Q: A phenylalanine near the end of a helix marks this site on bacterial 4-oxalocrotonate tautomerase.

The target sequence is: MITCREPRQDDTHPAATSQRRTQTMPFVQIHMWEGRSVEQKRKLTQAITDAMVEFADAKPDGLHVAISEYSRENWARAGVLGIDRKDA

The starting minibinder, 64 residues long, is: QNELIVVLYDPDKGVAVGANEKGELVLQVPYPDSSAERHAQRIREVVEEILGKPVPARVEYANQ

The two are predicted to dock like this:
Amino acid sequence: MITCREPRQDDTHPAATSQRRTQTMPFVQIHMWEGRSVEQKRKLTQAITDAMVEFADAKPDGLHVAISEYSRENWARAGVLGIDRKDA
Amino acid sequence: QNELIVVLYDPDKGVAVGANEKGELVLQVPYPDSSAERHAQRIREVVEEILGKPVPARVEYANQ
Repeated sequence: MITCREPRQDDTHPAATSQRRTQTMPFVQIHMWEGRSVEQKRKLTQAITDAMVEFADAKPDGLHVAISEYSRENWARAGVLGIDRKDA
Repeated sequence: QNELIVVLYDPDKGVAVGANEKGELVLQVPYPDSSAERHAQRIREVVEEILGKPVPARVEYANQ
């Protein structure tokens, strides 16, 4: 018994074979406070991209990294907005 | 007010990056690999610059 792999039978699509082996389109989503420099964001996305290429076999062309920046009025933790927290 | 949340996962590859509930940066990779610590430390250093405070980092392995 070399290897056992149950086929997935969740589709009945008559598709071309090459389209089936298809792409991985991982997304990295970064959520952070606003106010960081472009250089800081560039370093972060590059460091994460390098790890994904190395360990996730990601192709750089297909790896998307998105940064969402939030003001203190637009991010809550435990139901408390950043503007209302003690460190604001 | 110095929060950063990185959300990435690829369940088919066993790779993830993010902060856990203790604020630790975790890099999960599929198999033991000595370079994983170097990558985790690179990401940690950048995150520390962004947050302006120390961030511990560690590596997890999804498979053995």

How do they meet?

A: Binder V15, V29, D33, A36 and H39 surround that phenylalanine, target F55. The binder's first strand pairs with the target strand at Q29 and H31, while its helix lies along the target helix. All structures and binding effects here are predictions, and none of these binders has been made or assayed. Each step mutates the template, meaning the best binder so far.

Q: What do S35H and A36F do in the binder helix?

A: The calculation disfavors them. A36 rests against target F55, while S35 only grazes target E54 and F55. The variant cannot be placed reliably, so crowding by the new phenylalanine is only a plausible guess.

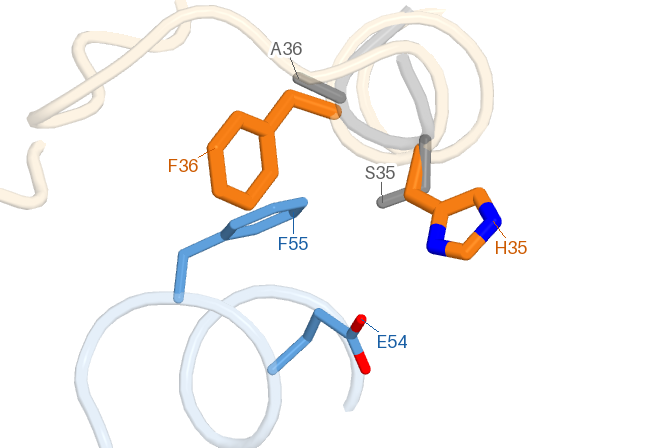
S35H and A36F overlaid on the template's pose near target E54 and F55, with old side chains gray, new ones orange and target residues blue. Dashes in these pictures mark polar contacts in a single prediction; only those that persist from model to model count as bonds in the text.

Q: And H39W, a turn further along?

A: It is disfavored. H39 touches target D50, A51, E54 and F55, whereas tryptophan keeps only D50 and F55. Binder R42 also loses its salt bridge to target D50, and binder V6 leaves target I48. The larger ring probably fits poorly between the helices.

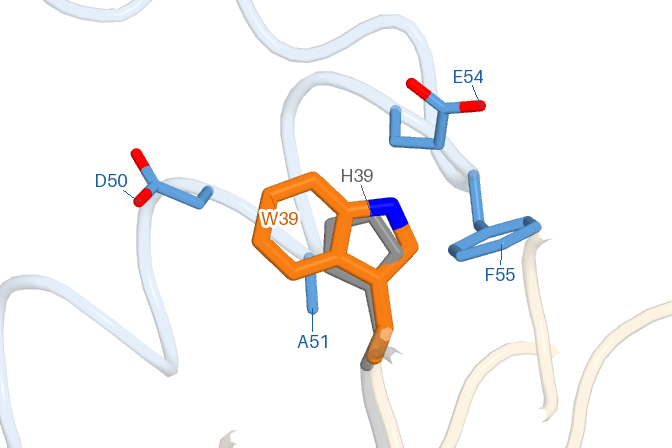
H39W with target D50, A51, E54 and F55.

Q: What about E3D with D10L, at either end of the first strand?

A: The prediction is about level, so the template stays. Both positions only skim the target before and after, which may explain the indifference, although binder V6 loses contact with target I48.

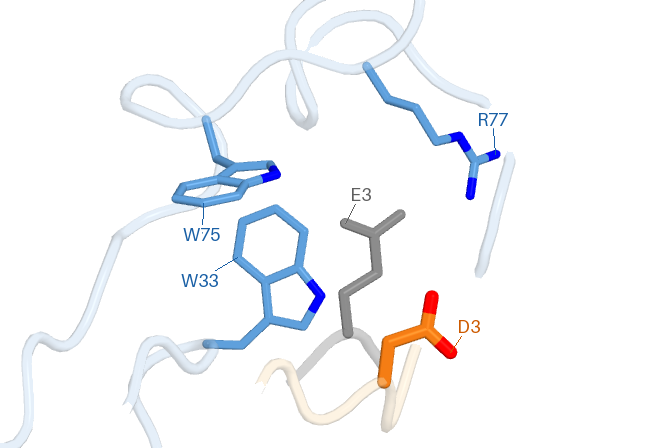
E3D with target W33, W75 and R77.

Q: How does V15Y fare on the second strand?

A: This mutation is disfavored by the calculation. V15 nestles against target M52, F55 and A56. No dependable pose emerges for tyrosine, but a rigid ring may be too bulky for that nonpolar patch.

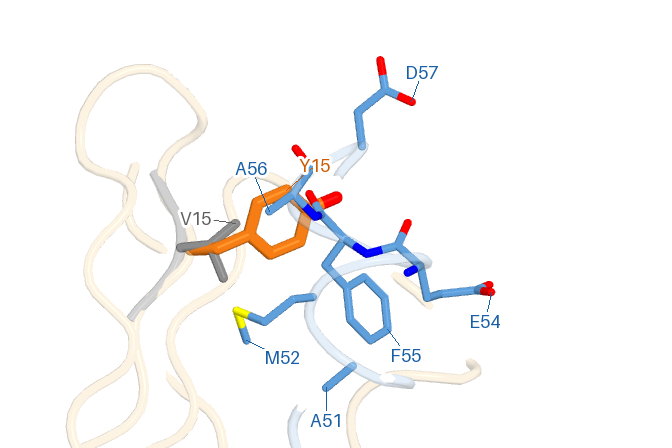
V15Y overlaid on the template's pose, with target residues including M52, F55 and A56.

Q: What follows from Q1M at the N-terminus and E49L in the helix?

A: The pair is disfavored. Q1 contacts target W33 and D87, while E49 has a backbone hydrogen bond to target Q40 and a salt bridge to target K43. The variant's placement is uncertain. Leucine cannot form that salt bridge, a possible cost, though neither mutation is tried alone.

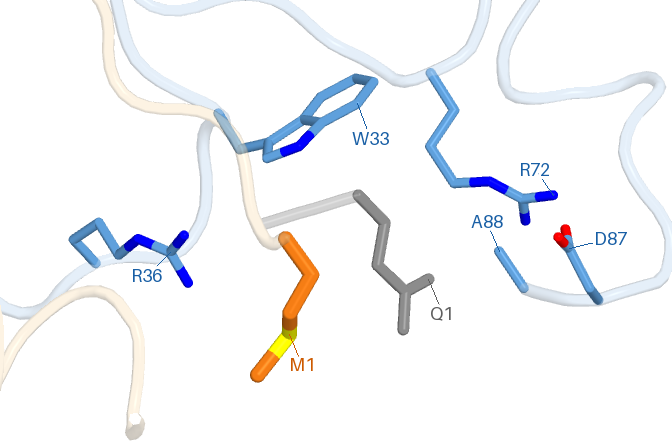
Q1M with target residues including W33, R36 and D87.

Q: And V15W together with I43S in the helix?

A: The calculation disfavors them heavily. In the template, V15 sits by target F55 and I43 covers target A47 and I48. With no trustworthy new pose, the inference is that tryptophan overfills one nonpolar spot while serine leaves another bare.

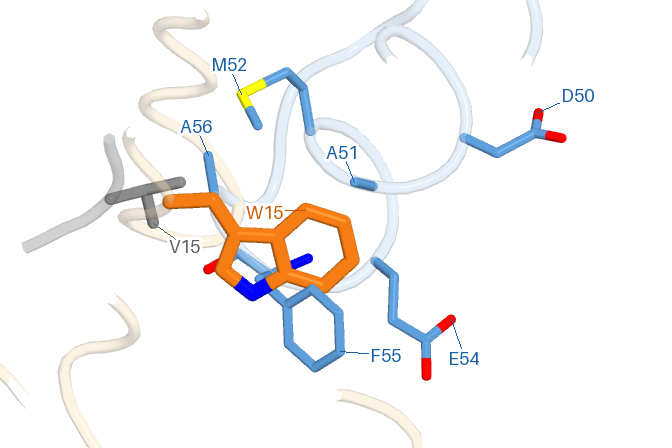
V15W overlaid on the template's pose, with target residues including M52, F55 and A56.

Q: What about I5S in the first strand, with P30V in a loop?

A: They are strongly disfavored. I5 pairs its backbone with target H31 and leans on target H31 and W75, while P30 brushes target F55. The new contacts are unresolved. Serine offers less nonpolar surface, and losing proline may loosen the loop, so either could contribute.

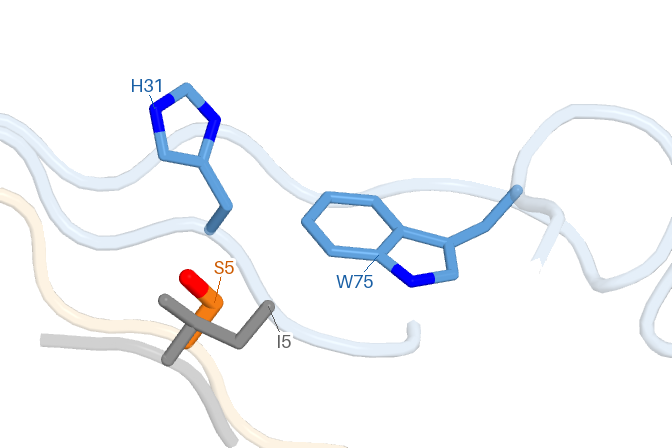
I5S with target H31 and W75.

Q: How do Q1F and I5T compare?

A: They come out roughly even and are not kept. F1 trades target W33 and D87 for target R36. T5 loses packing on target H31 but retains the backbone bond and the contact with target W75. Threonine is branched like isoleucine, which may help preserve the strand.

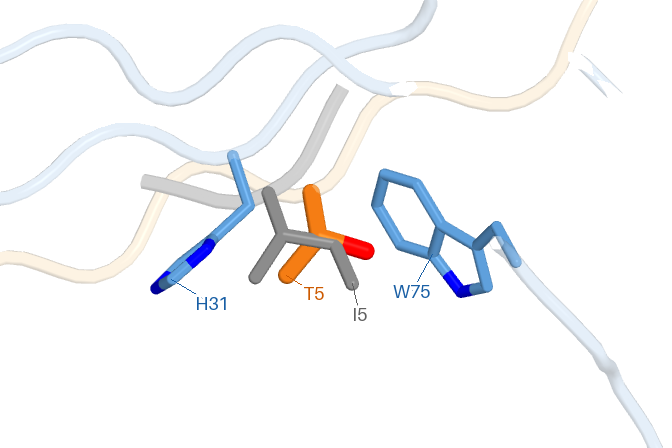
I5T with target H31 and W75.

Q: What happens with A19F on the second strand and S35K in the helix?

A: The calculation favors them, and both enter the template. Where serine hardly reaches, K35 lies against target E54 and F55 and forms a salt bridge with E54. Binder V17 also replaces binder V6 against target I48. Position 19 has no persistent target contact either way, so the charge pair is the likelier explanation, though it is not isolated.

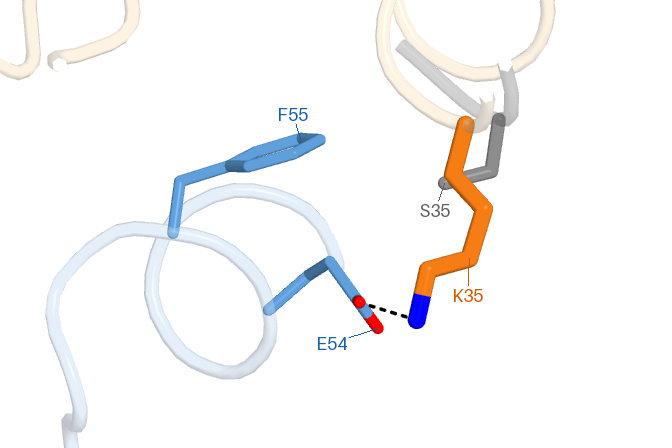
S35K with target E54 and F55.

Q: And V17I, on the second strand?

A: It is favored and carried forward. Both side chains touch target I48, and binder I43 loses its contact there. The extra carbon may fill the space better, but the contacts alone do not explain the gain.

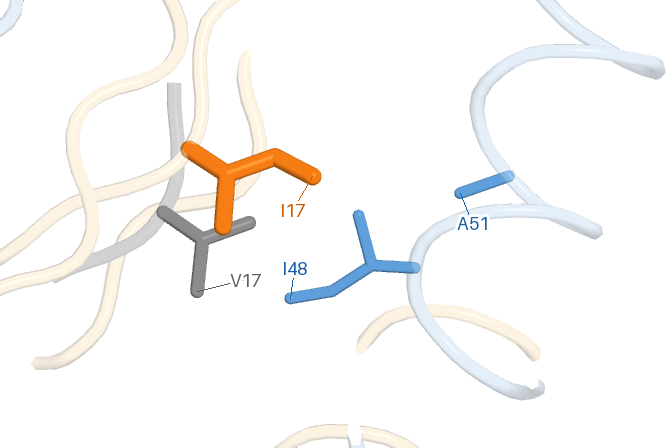
V17I with target I48 and A51.

Q: What do V46A and E49D do, late in the helix?

A: This step is favored, giving a new template. A46 still meets target K43 and L44. D49 keeps the backbone bond to target Q40 but lacks the salt bridge to target K43 in this model. Binder I43 regains target I48, and binder I50 gains a backbone bond to target R36. Perhaps the shorter side chains let the helices settle together.

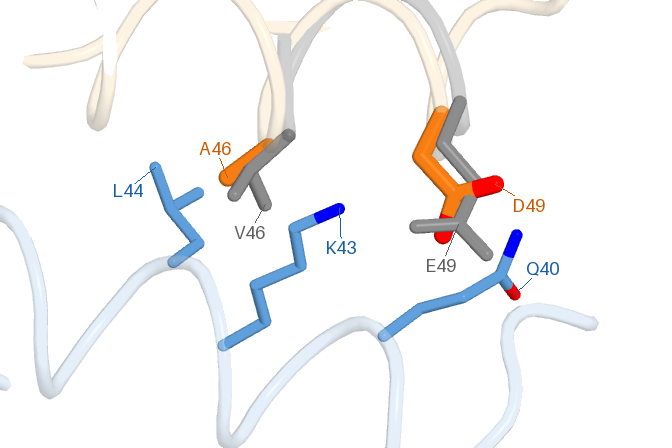
V46A and E49D with target Q40, K43 and L44.

Q: What about swapping strand neighbors, with I5V and V6I?

A: The calculation favors the swap, so the template takes both. V5 retains isoleucine's contacts with target H31 and W75, while I6 presses on target I48, which V6 only grazes. Binder N2 gains a hydrogen bond to the backbone of target W33, and binder E3 gains packing on target R77, though binder K13 and I50 lose hydrogen bonds. Better filling beside target I48 is a reasonable reading, but the credit belongs to the pair.

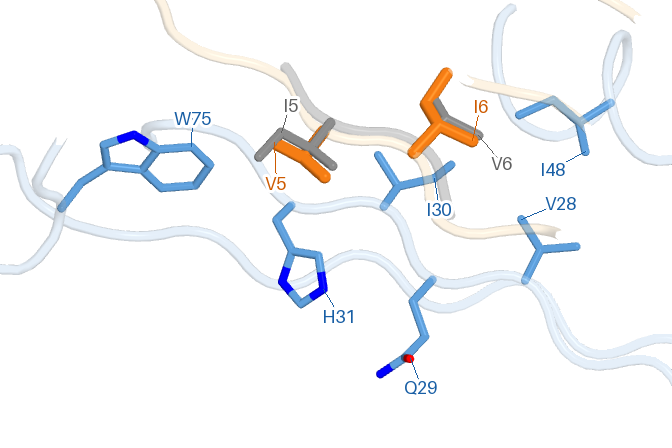
I5V and V6I with target residues including I30, H31, I48 and W75.

Q: How do E3I and H39V fare?

A: They are disfavored. I3 keeps target W33 and W75 but loses glutamate's salt bridge to target R77. V39 keeps target A51 and F55 but gives up target D50 and E54. Either loss of polar partners could matter, and new backbone pairing between binder Y9 and target F27 apparently does not compensate.

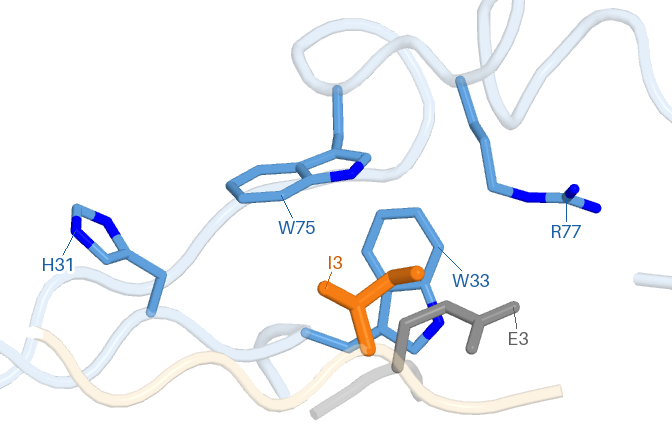
E3I with target H31, W33, W75 and R77.

Q: And L4F with L8D, both in the first strand?

A: The calculation disfavors this combination. F4 adds target I30 and L44 to leucine's contact with target M32, but D8 surrenders L8's packing on target V28 and M52. Binder I6 also leaves target I48. Putting a charge beside nonpolar residues is the likelier liability.

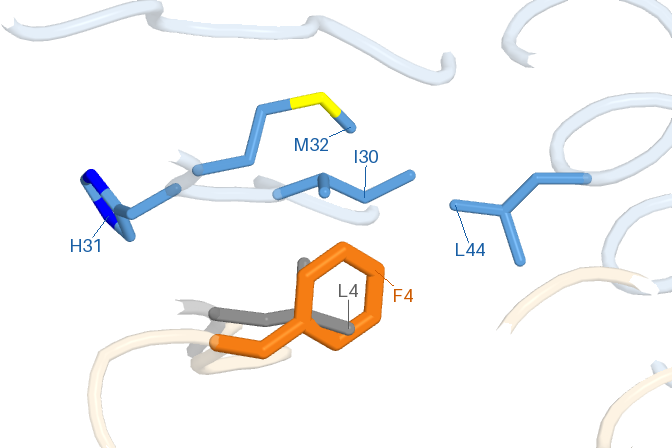
L4F with target I30, H31, M32 and L44.

Q: What comes of V5Q, with D12L in the following loop?

A: There is little net change, and the template stands. Q5 keeps the backbone bond to target H31 and touches target W75, but loses packing on H31. Unlike D12, L12 reaches target Q23, P26 and A56. Such gains may be offset as binder I6 and L8 lose target I48 and V28, respectively.

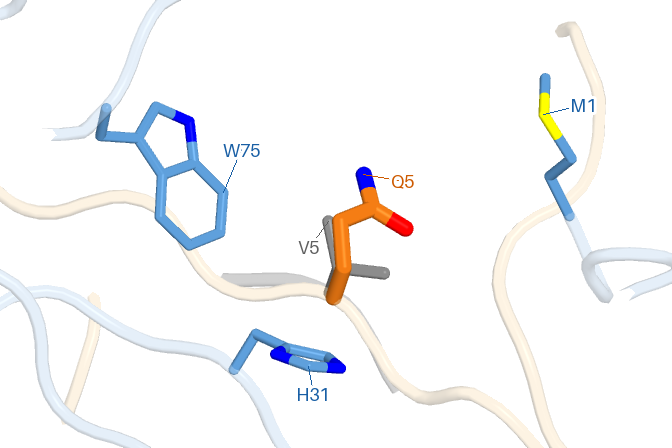
V5Q with target M1, H31 and W75.

Q: What about N2M, in the N-terminal loop?

A: It is essentially neutral and is not adopted. N2 touches target R36 and hydrogen-bonds to the backbone of target W33. Methionine exchanges that bond for packing on target M32 and W33, seemingly an even trade.

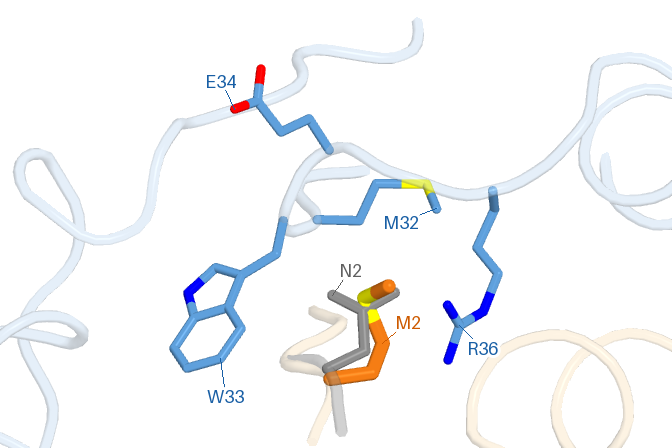
N2M with target M32, W33, E34 and R36.

Q: And Q1N beside it?

A: The calculation has no clear preference, so Q1 stays. In this template either amide only brushes target W33, R36 and D87, leaving little for a shorter side chain to change.

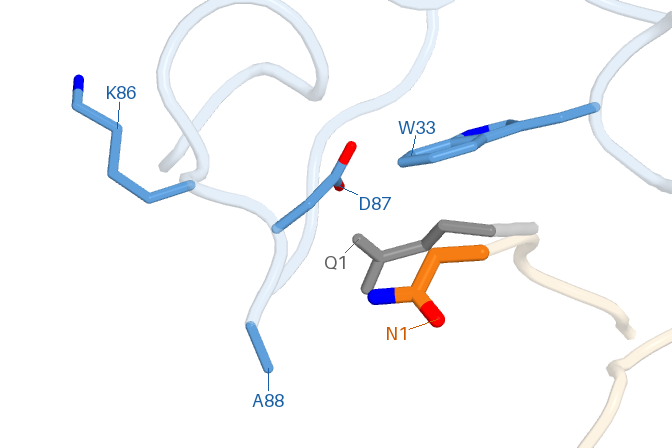
Q1N with target W33, K86, D87 and A88.

Q: What do N2Y and V15M do?

A: They roughly tie with the template, which is retained. Y2 keeps asparagine's hydrogen bond and its contact with target R36, adding packing on target M32 and W33. M15 meets target M52, F55 and A56 just as valine does. Its flexibility may let it fit where aromatic rings seem not to.

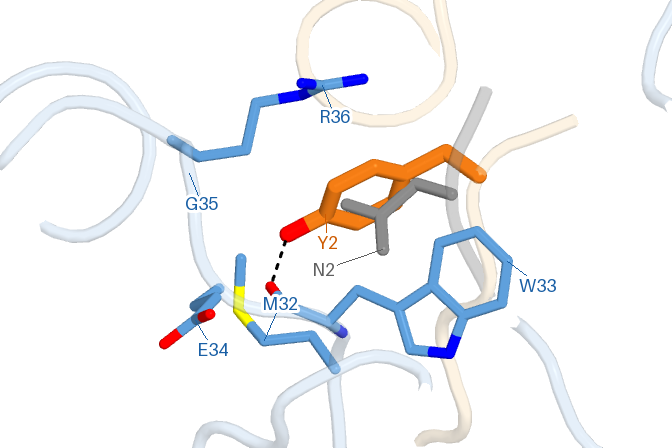
N2Y with target residues including M32, W33 and R36.

Q: Which design is best overall?

A: The one carrying I5V, V6I, V17I, A19F, S35K, V46A and E49D. The calculation favors it over the start by a large margin, and its interface is predicted with confidence.

Its sequence is: QNELVIVLYDPDKGVAIGFNEKGELVLQVPYPDSKAERHAQRIREAVEDILGKPVPARVEYANQ

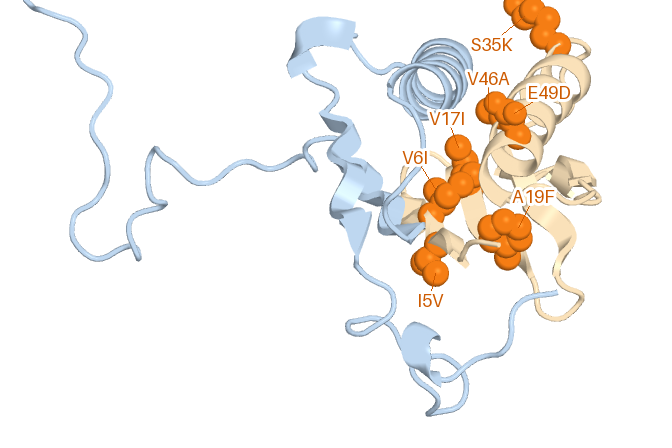
The whole final complex, with the target pale blue, the binder pale orange and side chains that differ from the start as orange spheres.

Q: What does this target want from a binder?

A: The predictions favor a strand whose backbone pairs through binder positions 3, 5 and 7 with target W33, H31 and Q29. Beside it they favor aliphatic side chains: binder I6, I17 and I43 around target I48, binder L8 on target V28 and M52, and binder V15, V29 and A36 around target F55. Alanine suffices at binder position 46.

Around that core, the favored design matches charges, with binder E3 against target R77, binder K35 against target E54 and binder R42 against target D50. Binder D49 also reaches target K43 in the final model, and binder H39 spans both acidic and nonpolar residues of the target helix.

Binder positions 1 and 2 tolerate several substitutions. The predictions argue against tyrosine at 15 and tryptophan at 39. On the less direct evidence of paired mutations, they also discourage bulky rings at 15 or 36, serine at 5 or 43, aspartate at 8, and nonpolar replacements at 3, 39 or 49.